# Side-chain swaps in a minibinder against a Sphingomonas winged helix protein

Target, a winged helix DNA-binding domain-containing protein from unclassified Sphingomonas: MQLARMAEGLQYGPSLTTRDIAPPGTAIPSHLLVAAKLLGDLRQKQEAFLGRPGLFSDPGWDILLSILIDEGSGRPSYVKSVTIAAGLPDTTGLEWIRRLELHGLIISKADAADRRRRLLSLSIKGRNGLLGVLRSFVTSARP

Starting minibinder, 64 residues: GEEPFRRIYARLKREMPDASPEEYFDEFVKRAKEASDDPEEAERGLEDIELFARFIVREAARAQ

Predicted complex (target, then binder):
Amino acid sequence: MQLARMAEGLQYGPSLTTRDIAPPGTAIPSHLLVAAKLLGDLRQKQEAFLGRPGLFSDPGWDILLSILIDEGSGRPSYVKSVTIAAGLPDTTGLEWIRRLELHGLIISKADAADRRRRLLSLSIKGRNGLLGVLRSFVTSARP
Amino acid sequence: GEEPFRRIYARLKREMPDASPEEYFDEFVKRAKEASDDPEEAERGLEDIELFARFIVREAARAQ
Repeated sequence: MQLARMAEGLQYGPSLTTRDIAPPGTAIPSHLLVAAKLLGDLRQKQEAFLGRPGLFSDPGWDILLSILIDEGSGRPSYVKSVTIAAGLPDTTGLEWIRRLELHGLIISKADAADRRRRLLSLSIKGRNGLLGVLRSFVTSARP
Repeated sequence: GEEPFRRIYARLKREMPDASPEEYFDEFVKRAKEASDDPEEAERGLEDIELFARFIVREAARAQ
């Protein structure tokens, strides 16, 4: 599934509910976390189904889903673990992370405990946008 | 549209009563791949995989 196709349902802006704005302690609705996990898995299974790993890669989408899943699961997102989860070579993963930062979708910070590691989180824009896409996946008419 | 997926999901729940939504999806994909022998069946299998993923998410939303 292409990020652009999923983004057709994306409604950028403040029209999302207050639960989509990340106040302290607000959990991601469980059905949207399931959606993120299945969508993160779907592309990989489609490629495996065709015997063509990497053919339909959407690295930006995979990175965003990985960060959201970590947040919904109470886990930190590190650059290394996100690129591994997205199935990307290190250089490619770093290029996409920088691109997502430049578009204001993710935020990176040095890990205070280990400055060799960078922590990733969704920006408010990135989180609201991604949740909107996931809601569209849930509420979309049957294909 | 969703009736075949509802029947399959009900069967998976009986066979794997403690499985997560992700595990039901994994099993569905496995069976779809085993049933797919040529390019036309593969294309239909790809569509069914996406449709089943959407079905599972909608079922999870109904339980919430």

The site is mostly helical. The target's Val34, Leu38, Leu42, Phe49 and Phe137 offer a nonpolar surface, bordered by His31, Lys37, Asp41, Lys45 and the C-terminal tail. The binder meets it with helices 2 and 3.

All structures and outcomes here are computed predictions about the interface, not measurements. Each step starts from the template, the best design so far.

## Step 1: Phe25→Val, Ala32→Met, Gly45→Val, Glu50→Val

These swaps are predicted to leave the binder about as able to bind. On helix 2, Val25 gives up the target's Asp41 and Leu42, and Met32 only grazes target Phe49. On helix 3, Val45 gains that ring, while Val50 trades target Leu42 for Pro143. Gains and losses may cancel, and the template stays.

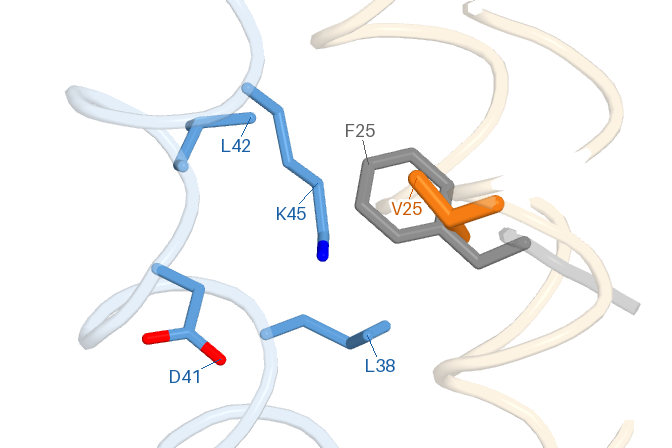
Phe25→Val, with the old side chain gray, the new one orange, and target Leu38, Asp41, Leu42 and Lys45 blue. The close-ups each come from a single predicted structure, whose polar contacts are dashed; the text goes by what most predictions agree on, which may be fewer bonds.

## Step 2: Glu2→Met, Pro21→Ser, Lys33→Leu, Ala53→Leu

This set yields a looser predicted binder and is dropped. In the template, Glu2, Pro21 and Lys33 touch target Arg142, Val34 and Phe49 respectively, while Ala53 scarcely reaches target Leu38 and Phe137. The variant cannot be placed reliably, and no single swap can be blamed.

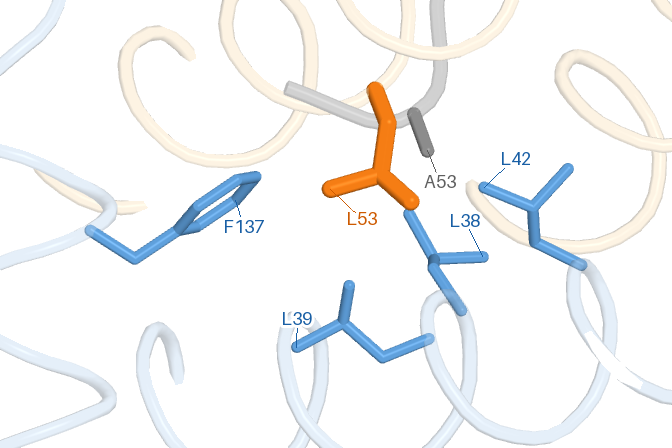
Ala53→Leu beside target Leu38, Leu39, Leu42 and Phe137.

## Step 3: Ile56→Phe

With Ile56→Phe, predicted affinity is far lower than the template's. Ile56, on helix 3, rests against target Leu38. The variant's placement is uncertain, but a rigid ring may be too bulky here. Isoleucine stays.

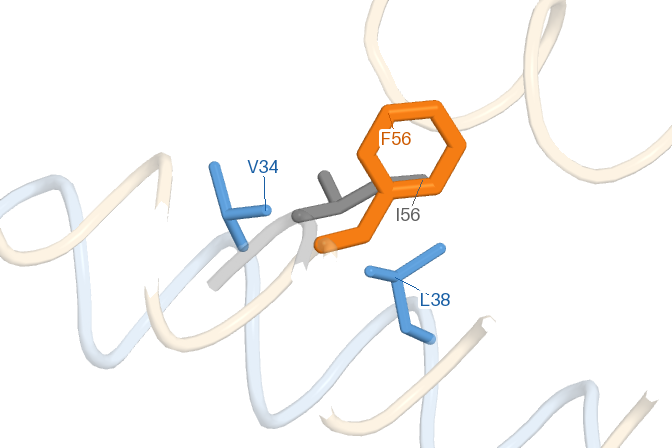
Ile56→Phe beside target Val34 and Leu38.

## Step 4: Ala53→Ile

Carrying Ala53→Ile, the binder is expected to bind far better, and it becomes the template. Where alanine fell short, isoleucine reaches from helix 3 to target Leu38, Leu39, Leu42 and Phe137. It probably fills a hydrophobic hollow, outweighing the contacts that binder Phe25 and Glu50 lose.

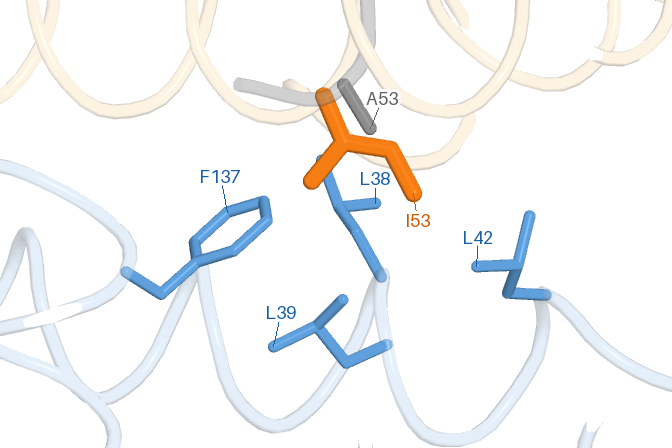
Ala53→Ile among target Leu38, Leu39, Leu42 and Phe137.

## Step 5: Ala61→Lys

Ala61→Lys is predicted to leave the binder less able to bind, and is set aside. Both residues touch target His31 from the end of helix 3. Far away, binder Lys33 loses its hydrogen bond to the backbone of target Ala48, but local contacts do not explain the decline.

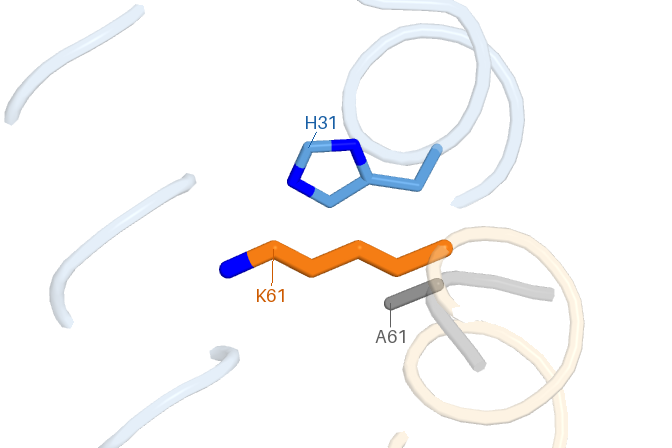
Ala61→Lys beside target His31.

## Step 6: Val29→Leu, Ala42→Ser, Arg54→Asn, Ala61→Gly

Together these yield a far looser modelled binder, so the template stands. Its Val29, Ala42 and Ala61 lie by target Lys45, Phe49 and His31 respectively, and its Arg54 hydrogen-bonds to the backbone of target Phe137. No dependable complex emerges for the variant. Asparagine's short reach or glycine's tendency to loosen helices could contribute.

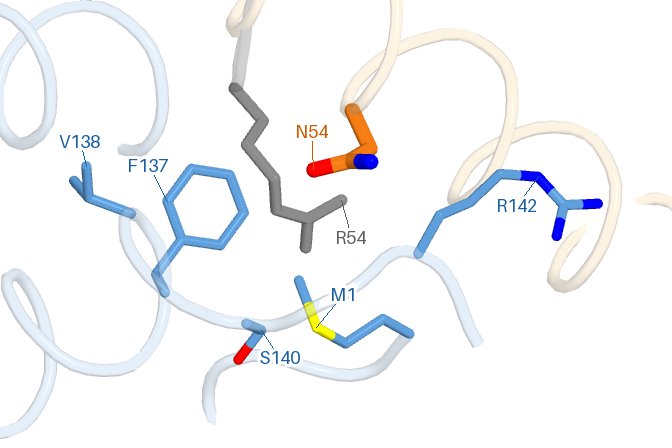
Arg54→Asn, overlaid on the template's pose, near target Phe137, Val138, Ser140 and Arg142.

## Step 7: Ile53→Tyr

Computed affinity with Ile53→Tyr is far lower, and isoleucine stays. The variant has no trustworthy placement. The hollow lined by target Leu38, Leu39, Leu42 and Phe137 probably cannot accommodate a large ring with a polar hydroxyl.

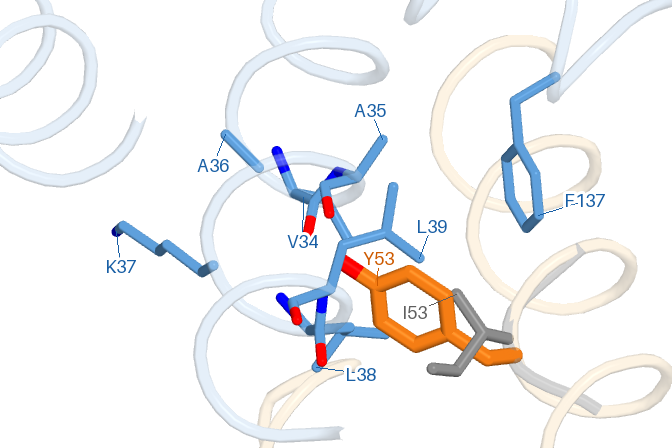
Ile53→Tyr, overlaid on the template's pose, near target Ala35, Leu38, Leu39 and Phe137.

## Step 8: Ile49→Val

Carrying Ile49→Val, the binder is predicted to bind worse. This helix 3 isoleucine spans target Leu42 and Phe49, whereas valine, one carbon smaller, keeps only Leu42. Hydrogen bonds to target Ala48 and His31 also disappear elsewhere. The extra reach seems useful, and Ile49 remains.

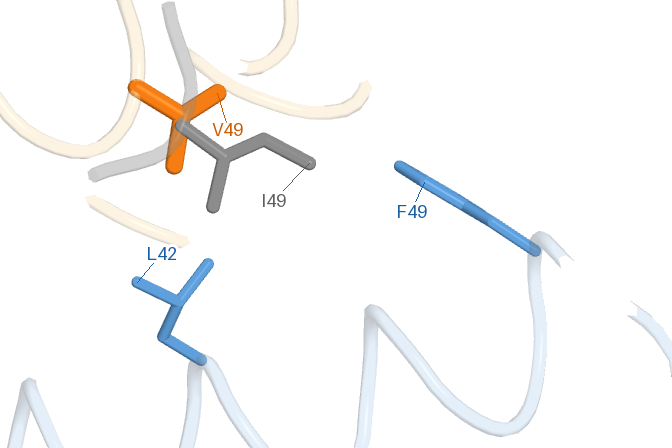
Ile49→Val beside target Leu42 and Phe49.

## Step 9: Ile56→Asp

Ile56→Asp is expected to leave the binder far less able to bind, and is dropped. The new contacts are uncertain, but a carboxylate against target Leu38 would probably shed water without gaining a partner. With step 3, this suggests that both shape and nonpolar character matter here.

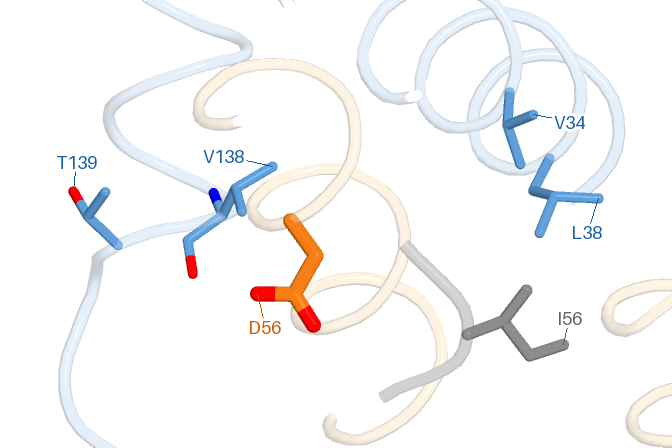
Ile56→Asp, overlaid on the template's pose, near target Val34 and Leu38.

## Step 10: Phe25→Met

Phe25→Met yields a looser predicted binder, so phenylalanine stays. Both side chains meet target Leu38 and Lys45, but the salt bridge from binder Glu22 to target Lys37 is lost. That bridge also vanishes in step 1 without a net penalty, so the contacts explain little.

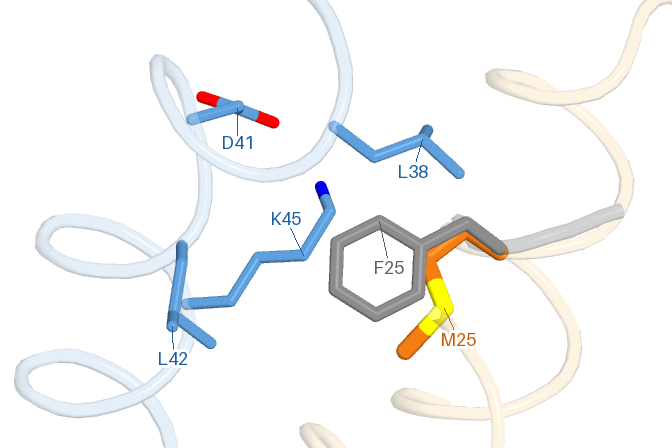
Phe25→Met beside target Leu38, Asp41, Leu42 and Lys45.

## Step 11: Glu50→Thr

Predicted affinity is higher with Glu50→Thr, which joins the template. Threonine keeps target Phe137 and exchanges target Met1 for Pro143. Binder Arg54 adds a hydrogen bond to the backbone of target Arg142, and binder Arg58 settles against target Val138. A smaller, uncharged residue may let the tail lie closer.

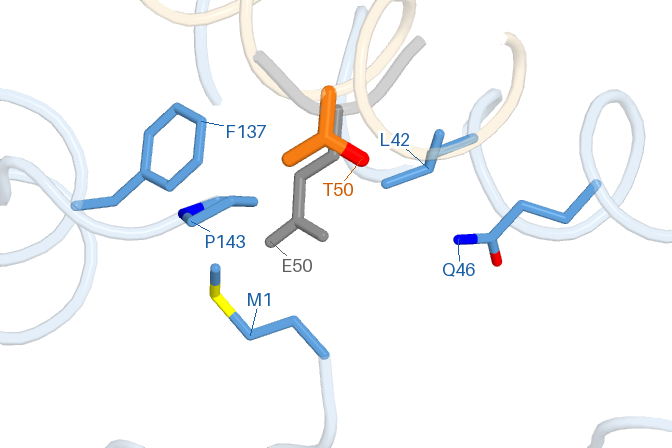
Glu50→Thr near target Met1, Leu42, Phe137 and Pro143.

## Step 12: Val29→Ser, Ser36→Ala, Ala60→Val, Ala61→Lys

Carrying these swaps, the binder is modelled to bind better, and all four enter the template. Ser29 still touches target Lys45, while Ala36, in a loop, lets go of target Phe49. Val60 and Lys61 both keep target His31, and Val60 adds target Val34. That added packing could help, but no swap earns sole credit, and Lys61 alone is unfavorable in step 5.

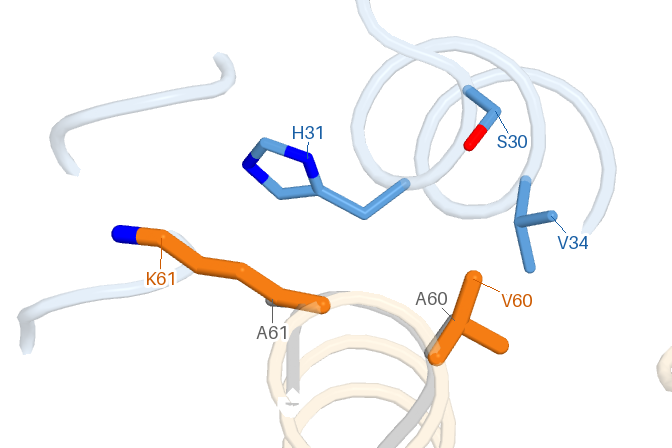
Ala60→Val and Ala61→Lys beside target Ser30, His31 and Val34.

## Step 13: Phe25→Asn, Ile49→Val, Arg54→Trp, Arg58→Glu

This combination is predicted to leave the binder less able to bind, and is dropped. Asn25 retains only target Leu38, and Val49 merely brushes its former partners. Trp54 lies along the target's tail, but most of the arginines' hydrogen bonds to that backbone are gone, and Glu58 makes none. Thinner packing and lost bonds may both contribute.

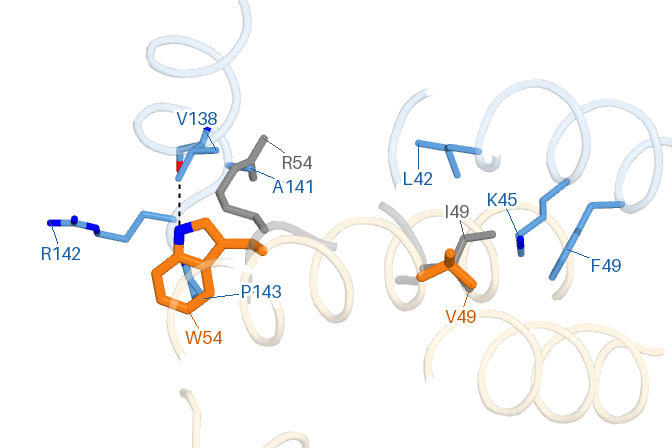
Arg54→Trp and Ile49→Val with target Leu42, Phe49, Val138 and Pro143.

## Step 14: Arg54→Gln

Arg54→Gln yields a binder computed to be roughly equivalent, leaving the template unchanged. Glutamine keeps the hydrogen bonds to the target backbone at Phe137 and Ser140, loses the one at Arg142, and adds one to Ser140's side chain. Hydrogen bonding with enough reach may matter more than charge.

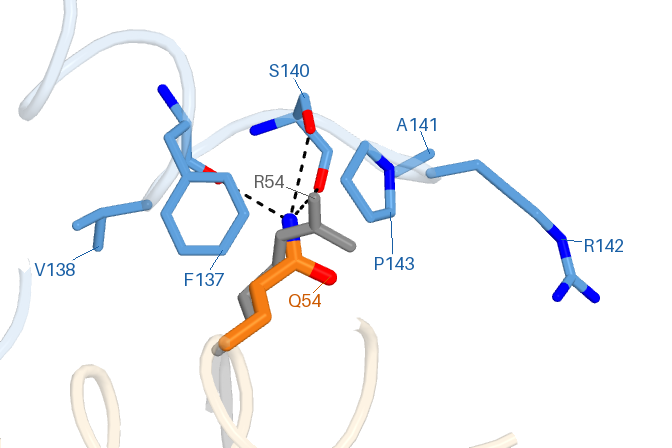
Arg54→Gln beside target Phe137, Ser140 and Arg142.

## Step 15: Leu46→Pro

Expected affinity is lower with Leu46→Pro, so leucine stays. It covers target Gln46, Phe49 and Leu50, of which proline keeps only Leu50. Proline also lacks a backbone amide hydrogen and may distort helix 3.

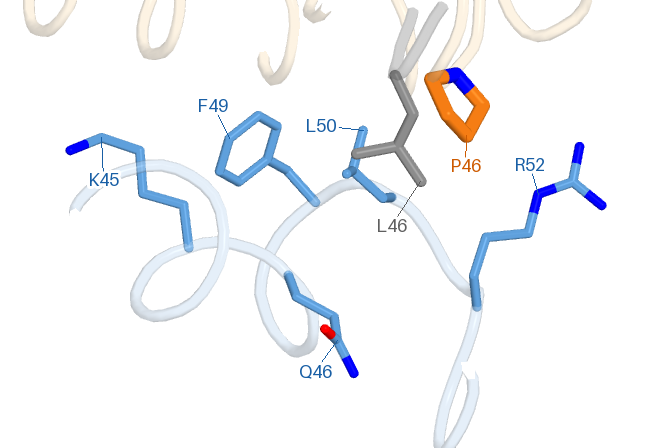
Leu46→Pro beside target Gln46, Phe49 and Leu50.

## Step 16: Gln64→Glu

Carrying Gln64→Glu, the binder is predicted to bind much like the template, which is retained. Glutamine hydrogen-bonds to target Ser30, while glutamate bonds with and rests against both Ser30 and His31. The added contacts bring no clear gain, perhaps because this chain end is mobile and exposed.

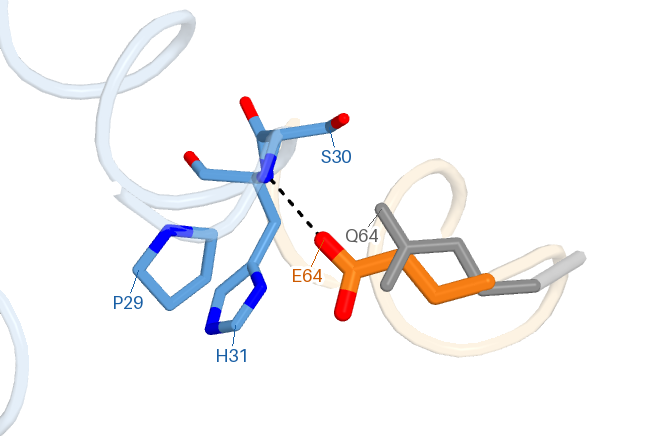
Gln64→Glu beside target Pro29, Ser30 and His31.

## The resulting design and what the target wants

The best design comes from step 12 and is predicted to bind far better than the start, with a confidently modelled interface. It carries Val29→Ser, Ser36→Ala, Glu50→Thr, Ala53→Ile, Ala60→Val and Ala61→Lys.

Final sequence: GEEPFRRIYARLKREMPDASPEEYFDEFSKRAKEAADDPEEAERGLEDITLFIRFIVREVKRAQ

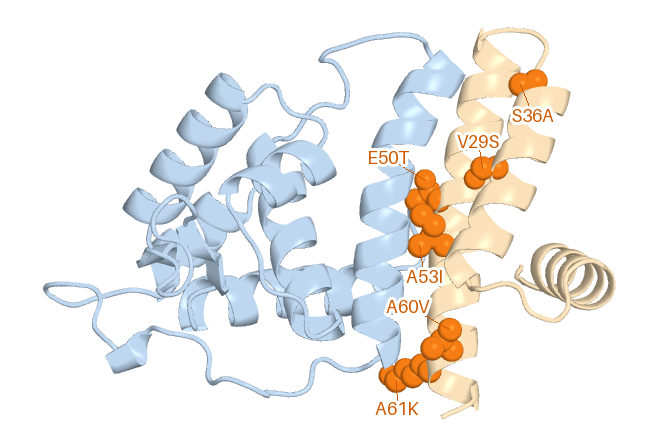
The whole final complex, with the target pale blue, the binder pale orange and the changed side chains as orange spheres.

The predictions favor a closely fitted aliphatic face on binder helix 3. Its center is Ile53, among target Leu38, Leu39, Leu42 and Phe137, supported by binder Leu46, Ile49 and Ile56. Binder Val57 and Val60 extend that face, though neither is tested alone.

Toward the target's tail, they favor a small, uncharged threonine at binder position 50 and a long hydrogen-bond donor, arginine or glutamine, at 54. On helix 2 they prefer phenylalanine to methionine at 25, near the salt bridges from binder Glu22 and Asp26 to target Lys37 and Lys45.

In the binder, the predictions argue against alanine or tyrosine at 53, phenylalanine or aspartate at 56, valine at 49 and proline at 46, and they offer little reward for extra polar contacts at 64.